The target was the oxygen regulatory protein NreC from Planctomycetota, or possibly one domain of it. Its site was a mostly helical surface, with hydrophobic side chains bordered by polar and charged ones.

Target sequence: MRIVIASEESTTRAAIGMLIAAQPDFELAGEVADITDLLLTVKTERPDLVVLDWDVLGKRIDTLQALLELFDAPPLIIALSVHEEARAAAFDSGVAGFAYKGAPPSQLLETIREAQRAR

The starting design was a 72-residue minibinder: SKEEKIDKFLEEMKEEYGLSEEQMKQLKKILSKYFDIFSEEEKEDFVRIFVKWWNLSDEKSYKKYLKKLGKQ

Structure prediction before any mutation:
Amino acid sequence: MRIVIASEESTTRAAIGMLIAAQPDFELAGEVADITDLLLTVKTERPDLVVLDWDVLGKRIDTLQALLELFDAPPLIIALSVHEEARAAAFDSGVAGFAYKGAPPSQLLETIREAQRAR
Amino acid sequence: SKEEKIDKFLEEMKEEYGLSEEQMKQLKKILSKYFDIFSEEEKEDFVRIFVKWWNLSDEKSYKKYLKKLGKQ
């Protein structure tokens, strides 16, 4: 499973990157700070999944989803947020999963694995 | 009609961004689904991000962009 992390917050990217890199079944395919870099990375790296920091990039989700239609096999998106109340809006936008930043790291890993299996 | 509104919007964006015929075709295809979902601000934001991405998507521009991000 090849995964890209998208967040403007460098500490969030670093923490999630280390978590993903520690998993034998996951590969960290990139870390990006904005939607333009994400789309460029999707084109070049063709990741299976994006962990999207909803607290900083969620406002751009409709733009991101619209632009991902340029790709034949767009990645799944997992929304990551400190706000549990964002869950409904994230799923309404078409994300494949949602993880709470305040939960143990295993919640994100389980969410990624569940989204992969549902594919 | 929705298609007429999209065409008018895209003609305005063509003048502003210097869009190619291929860019116009792709934008129209996407906006057929998203035009009514986007706010007016989101419509312009969408075109701006599309153009930035398109201009950076050729290999030379992409390598130059990556080098700029990794600047020491």

Every structure and outcome here was computed, and no affinity measurement backs these predictions.

In the starting model, binder helix 3 lay against target Leu39, Leu40, Leu67, Leu70 and Phe71. Helix 2 of the binder covered the edge near target Ala66 and Glu69, while helix 4 reached target Asp37 and Thr44. Each mutant was made from, and compared with, the best design so far, which we will call the template.

## Mutant 1

We begin with arginine in place of binder Asp45 and phenylalanine in place of Tyr65, a pair that scored below the template. Asp45 had formed a salt bridge with target Arg60, and Tyr65 a hydrogen bond with target Asp37. The mutant could not be placed reliably, but reversing a charge and removing a hydroxyl plausibly cost both interactions.

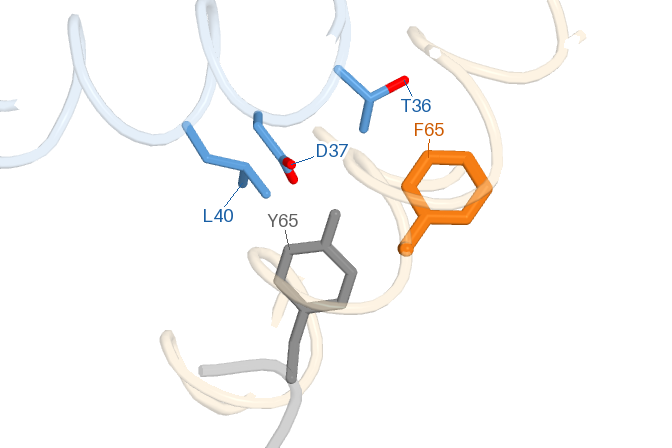
Phenylalanine (orange) in place of binder Tyr65 (gray), overlaid on the template's pose, with target Thr36, Asp37 and Leu40 in blue. Each close-up shows one of several predicted models, with close polar atoms joined by dashes; the text counts only contacts that most of the models share.

## Mutant 2

Asparagine in place of binder Asp45, on its own, was predicted to diminish binding. Asparagine has about the same size but no charge, so the attraction to target Arg60 probably mattered. No dependable model of the complex emerged to check this.

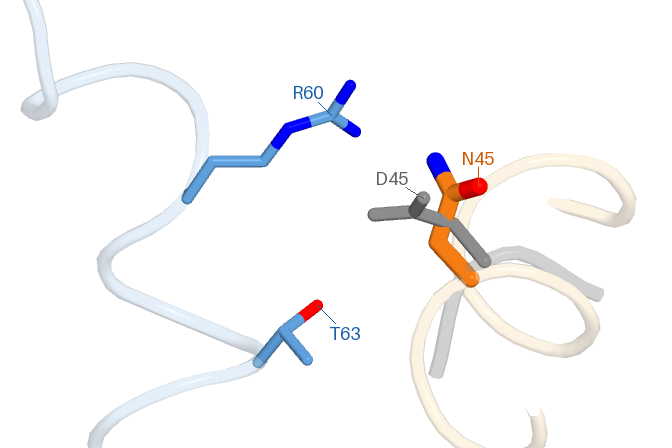
Asparagine in place of binder Asp45, beside target Arg60 and Thr63.

## Mutant 3

Valine in place of binder Phe50, lysine in place of Leu56 and tryptophan in place of Ser57 were together disfavored by the calculation. The original residues had touched target Leu67 and Leu70, Leu40, and Lys43, respectively. Poorer hydrophobic cover of those leucines may have been responsible, although the new arrangement was uncertain.

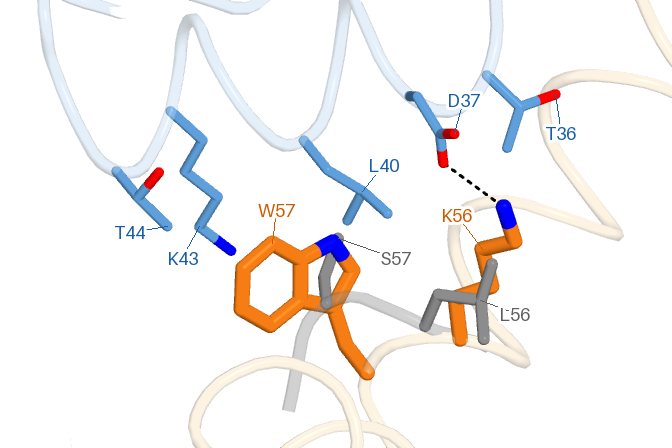
Tryptophan in place of binder Ser57 and lysine in place of Leu56, near target Leu40 and Lys43.

## Mutant 4

With histidine in place of binder Tyr34, tryptophan in place of Tyr62 and valine in place of Tyr65, the design scored below the template. Tyr34 had rested on target Ala66 and Glu69, and both other tyrosines on target Leu40. Without a trustworthy pose, we cannot say which change hurt.

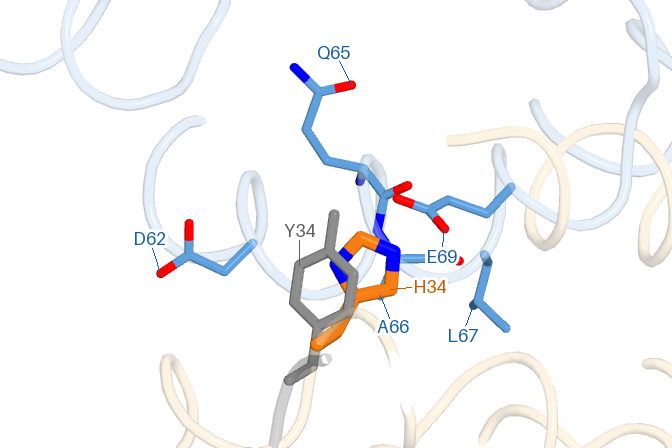
Histidine in place of binder Tyr34, overlaid on the template's pose near target Ala66 and Glu69.

## Mutant 5

Methionine in place of binder Lys33 and proline in place of Lys52 were expected to reduce affinity. Lys33 had paired with target Glu69, and Lys52 had touched target Thr36. The new contacts were unresolved, but methionine cannot form a salt bridge, and proline may have distorted binder helix 3.

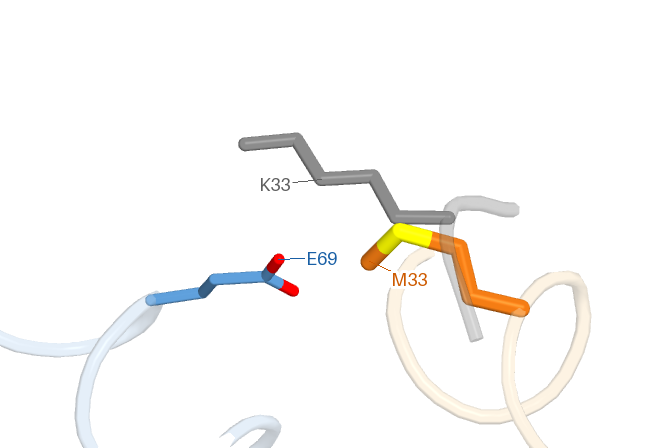
Methionine in place of binder Lys33, beside target Glu69.

## Mutant 6

Next came methionine in place of binder Glu42, glutamate in place of Phe50 and alanine in place of Leu69, which the calculation disfavored. Glu42 had sat near the like-charged target Asp62, and Leu69 had only grazed target Asp37. No clear pose emerged, though one suspect was the charge introduced where Phe50 had met target Leu67 and Leu70.

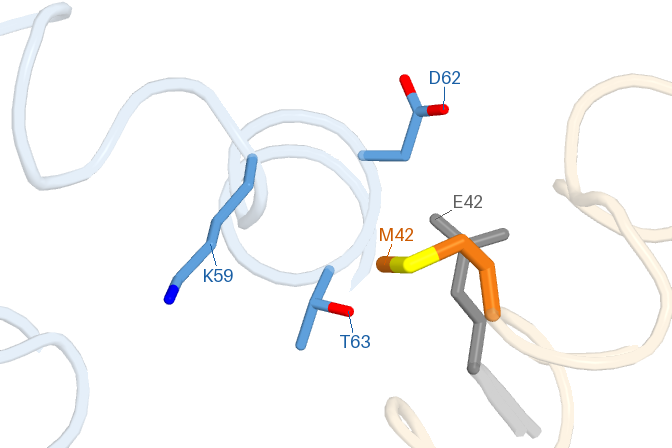
Methionine in place of binder Glu42, overlaid on the template's pose near target Lys59, Asp62 and Thr63.

## Mutant 7

Tryptophan in place of binder Tyr34, glutamate in place of Asp45 and phenylalanine in place of Tyr65 were predicted to diminish binding. Each kept its chemical class, yet each altered a polar partner of the target, at Glu69, Arg60 and Asp37 respectively. Precise geometry may have mattered, but the mutant's placement was too doubtful to tell.

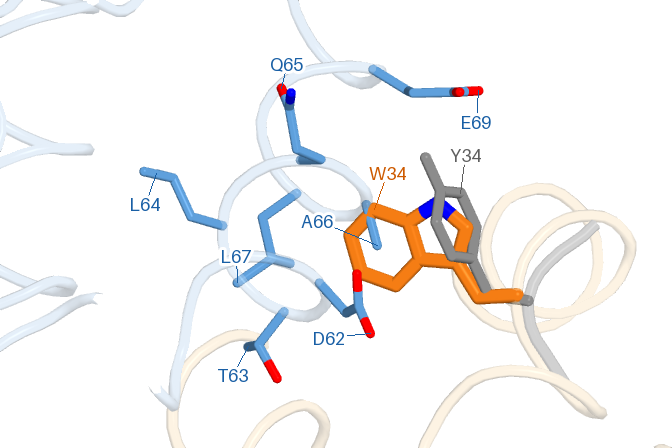
Tryptophan in place of binder Tyr34, overlaid on the template's pose near target Gln65, Ala66 and Glu69.

## Mutant 8

Phenylalanine in place of binder Trp53 was predicted to boost binding greatly, and this mutant became the template. Both rings touched target Leu39, Leu40, Leu70 and Phe71, while binder Phe38 gained a contact with target Ala66. The contacts alone hardly explained so large a gain. Perhaps the smaller, wholly nonpolar ring fitted this hydrophobic patch more comfortably.

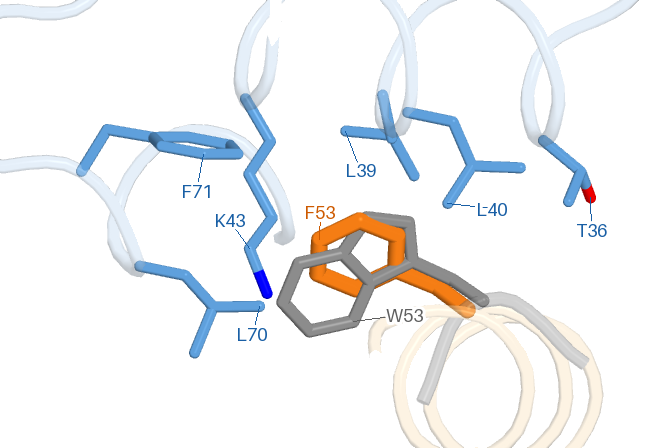
Phenylalanine in place of binder Trp53, among target Leu39, Leu40, Leu70 and Phe71.

## Mutant 9

Phenylalanine in place of binder Tyr34, asparagine in place of Asp45 and arginine in place of Tyr65 scored far below the new template. The tyrosines had covered the target around Ala66 and Leu40, and their replacements could not be located with confidence. Losing the salt bridge to target Arg60 probably contributed, as mutant 2 suggested.

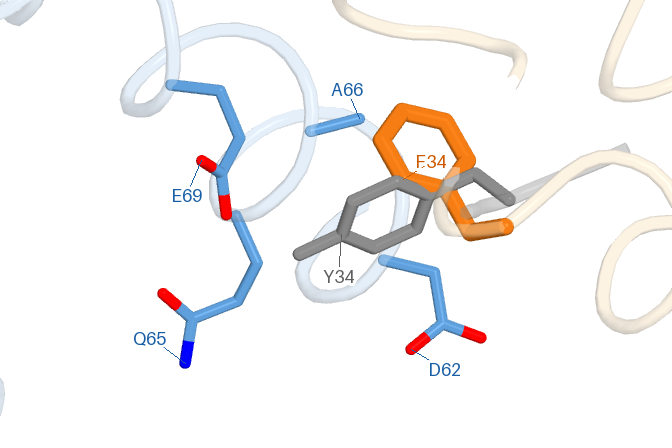
Phenylalanine in place of binder Tyr34, overlaid on the template's pose near target Gln65, Ala66 and Glu69.

## Mutant 10

Leucine in place of binder Phe38, glycine in place of Glu42 and arginine in place of Leu66 were expected to enhance affinity, and all three were carried forward. Where Phe38 had touched target Asp62, Thr63 and Ala66, leucine kept only Asp62. Glycine removed a negative charge near that same aspartate. Arginine formed a salt bridge with target Asp37, from a position that had lacked a steady partner.

Elsewhere, binder Ile49 gained target Ile35, binder Phe50 lost target Leu67, and binder Tyr65 lost its hydrogen bond to target Asp37. This mutant alone could not divide the credit.

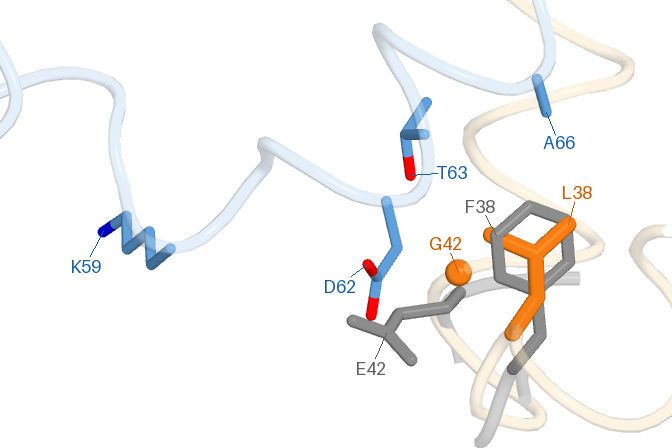
Leucine in place of binder Phe38 and glycine in place of Glu42, near target Asp62, Thr63 and Ala66.

## Mutant 11

Glutamate in place of binder Gly42 scored about level with the template, which kept its glycine. A faint contact with target Thr63 gave way to the earlier like-charge pairing with target Asp62. Relief of that repulsion was therefore unlikely to explain the previous gain.

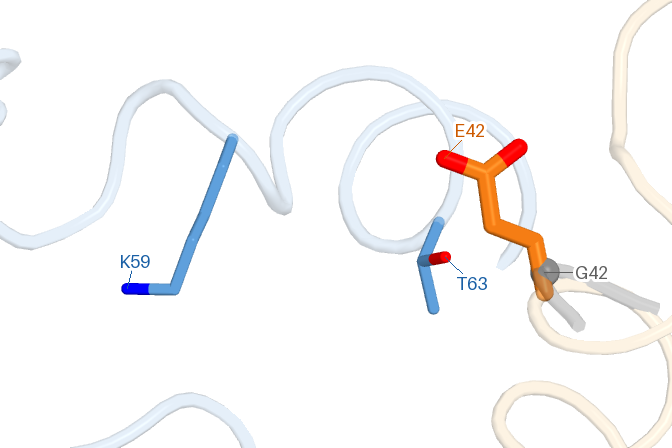
Glutamate in place of binder Gly42, beside target Lys59 and Thr63.

## Mutant 12

Tyrosine in place of both binder Ile37 and Phe46 was strongly disfavored by the calculation. Tyr37 kept the contact with target Asp62 and added a hydrogen bond, while Tyr46 still lay on target Ala66 and Leu67. However, binder Ile30 lost target Ala66, and binder Tyr34 lost target Gln65. Burying a hydroxyl at position 46, or displacing helix 2, may have outweighed the new bond.

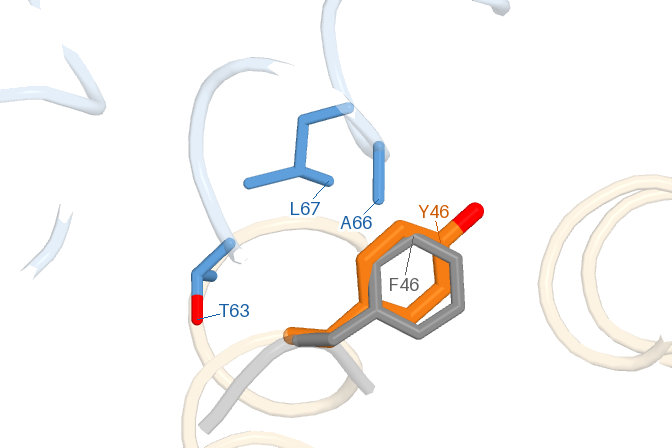
Tyrosine in place of binder Phe46, with target Thr63, Ala66 and Leu67.

## Mutant 13

Histidine in place of binder Gly42 and threonine in place of Lys52 were expected to reduce affinity. Histidine reached target Asp62 and hydrogen-bonded to it, whereas threonine scarcely met target Thr36, on which the longer lysine had rested. That lost packing was a possible cause, though neither substitution was tried alone.

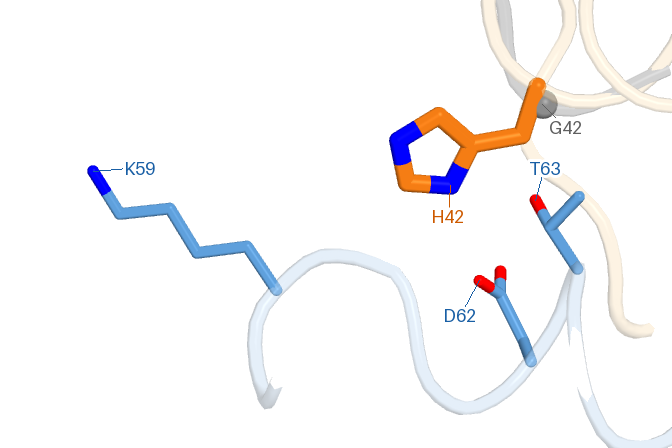
Histidine in place of binder Gly42, near target Lys59, Asp62 and Thr63.

## Mutant 14

Phenylalanine in place of binder Leu38, a return to the starting residue, scored below the template. The ring regained target Thr63 and Ala66, and binder Phe50 recovered target Leu67. Meanwhile, binder Ile49 traded target Ile35 for Thr63, and binder Ile30 lost target Glu69. Notice that leucine was favored despite touching less of the target, perhaps because it let the neighboring helices settle better.

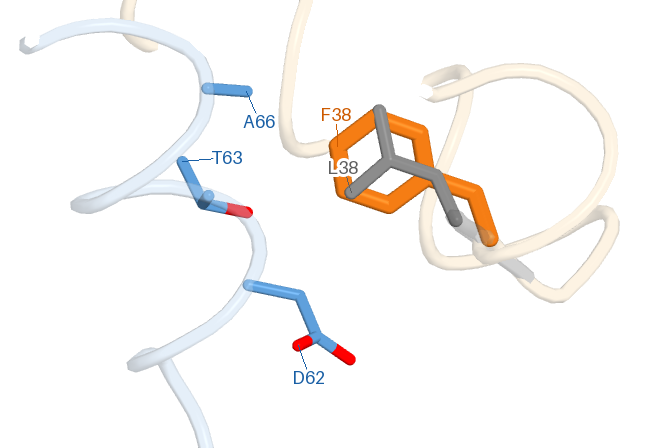
Phenylalanine in place of binder Leu38, with target Asp62, Thr63 and Ala66.

## Mutant 15

Isoleucine in place of binder Tyr62 and phenylalanine in place of Tyr65 were predicted to boost binding, and both entered the template. Position 62 exchanged target Leu40 for Lys43 while keeping Thr44. Position 65 kept target Leu40 and added Asp37 and Thr41. Binder Arg66 now touched target Thr44 and formed a salt bridge with target Glu45, while binder Lys68 paired with target Asp37.

Helix 4 thus seemed to have found a better seat. Phe65 had also appeared in disfavored mutants 1 and 7, so a losing combination need not rule out each of its members.

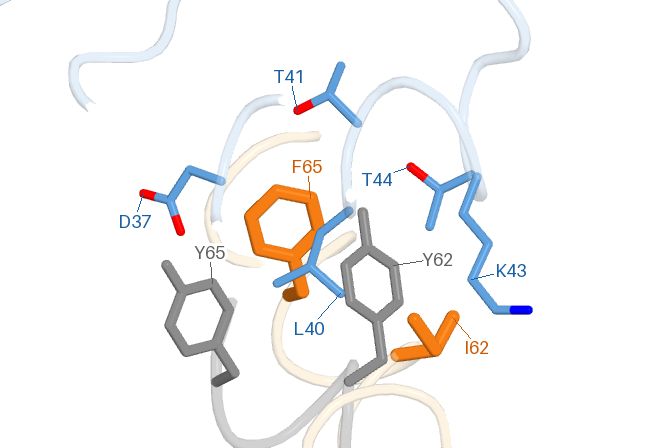
Phenylalanine in place of binder Tyr65 and isoleucine in place of Tyr62, with the old binder overlaid on the new pose near target Asp37, Leu40, Thr41, Lys43 and Thr44.

## Mutant 16

Asparagine in place of binder Tyr34 and tyrosine in place of Arg66 made a pair that the calculation disfavored. Asparagine kept target Ala66 and hydrogen-bonded to Glu69, but lost the ring's packing against target Gln65 and Glu69. Tyr66 still touched target Thr44, with a hydrogen bond replacing the salt bridge to target Glu45. Either exchange could have been costly.

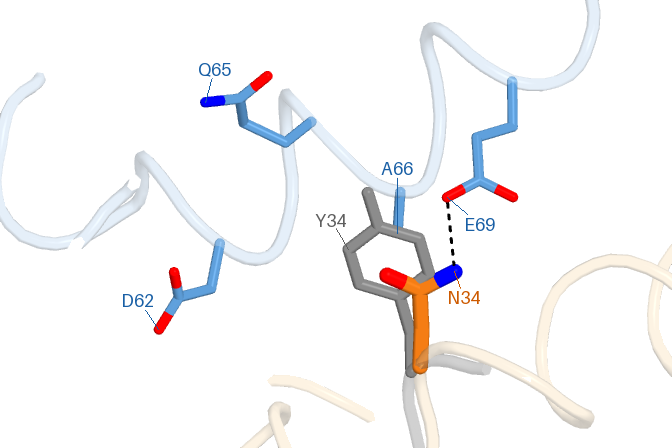
Asparagine in place of binder Tyr34, near target Gln65, Ala66 and Glu69.

## Mutant 17

With tyrosine in place of binder Phe65 and valine in place of Leu69, predicted binding diminished. The ring left target Asp37, Leu40 and Thr41 for Thr36 and a hydrogen bond to target Asp34. Valine lost leucine's contact with target Thr41. Binder Ile62 and Arg66 also changed partners, suggesting that helix 4 had slipped from its favored seat.

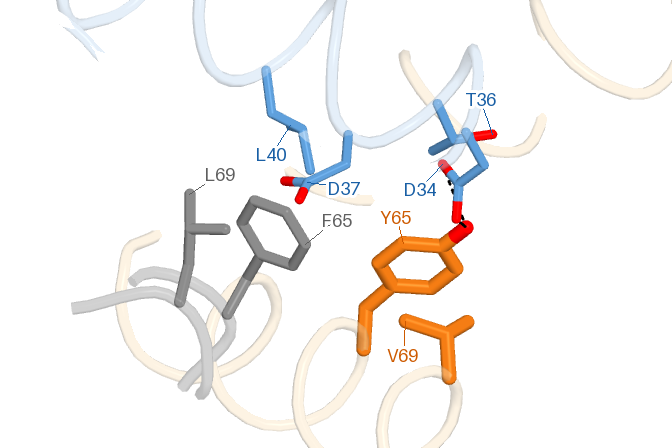
Tyrosine in place of binder Phe65 and valine in place of Leu69, with the old binder overlaid on the new pose near target Asp34, Thr36, Asp37 and Leu40.

## Mutant 18

Tryptophan in place of binder Ile30 and glycine in place of Phe53 were expected to reduce affinity sharply. Tryptophan kept target Leu70 but lost Ala66 and Glu69. Glycine merely brushed target Leu40 and Lys43, giving up Leu39, Leu70 and Phe71. Uncovering that hydrophobic patch was the likely main cost, although the substitutions were not separated.

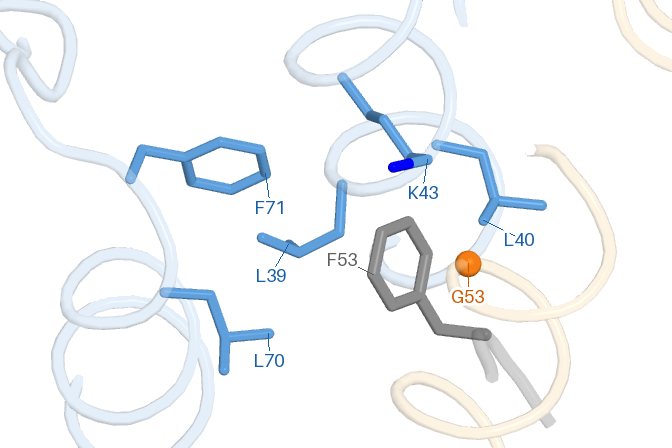
Glycine in place of binder Phe53, with target Leu39, Leu40, Lys43, Leu70 and Phe71.

## The resulting design

The best design was mutant 15: SKEEKIDKFLEEMKEEYGLSEEQMKQLKKILSKYFDILSEEGKEDFVRIFVKFWNLSDEKSIKKFRKKLGKQ

It scored far above the start and had a confidently predicted interface. Its new residues were Leu38, Gly42, Phe53, Ile62, Phe65 and Arg66.

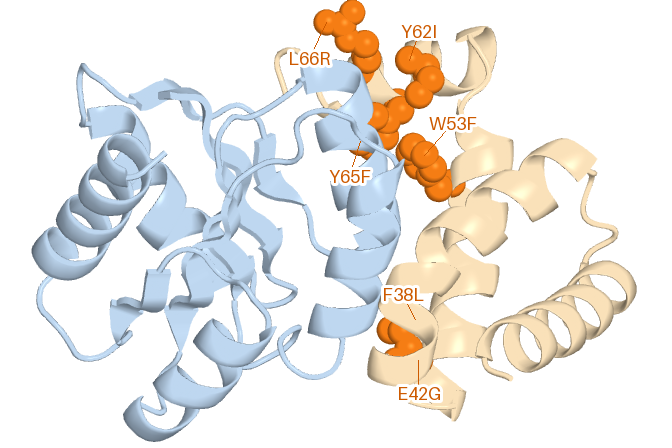
The final complex, with the target pale blue, the binder pale orange and side chains that differ from the start as orange spheres.

So what did this target want from a binder? The predictions favored a hydrophobic center on binder helix 3. The clearest preference was for phenylalanine over tryptophan at position 53, facing target Leu39, Leu40, Leu70 and Phe71. Binder Phe46, Ile49, Phe50 and Leu56 extended that surface, with Ile30, Tyr34 and Ile37 alongside. Leucine was preferred to phenylalanine at binder position 38, whereas position 42 accepted glycine or glutamate.

On binder helix 4, the calculation favored nonpolar Ile62 and Phe65 together, with Leu69 against target Thr41. Around the rim, the favored design carried complementary charges: binder Asp45 against target Arg60, and binder Lys33, Arg66 and Lys68 against target Glu69, Glu45 and Asp37, respectively. Of these charges, only Asp45 was tested alone.

The predictions argued against neutralizing binder Asp45. Less directly, since these came in combinations, they also disfavored glycine at binder position 53, polar or charged groups at 46, 50 and 56, and proline within helix 3. Added hydrogen bonds did not rescue the mutants that gained them, and the calculation generally favored well-fitted nonpolar side chains bordered by matching charges.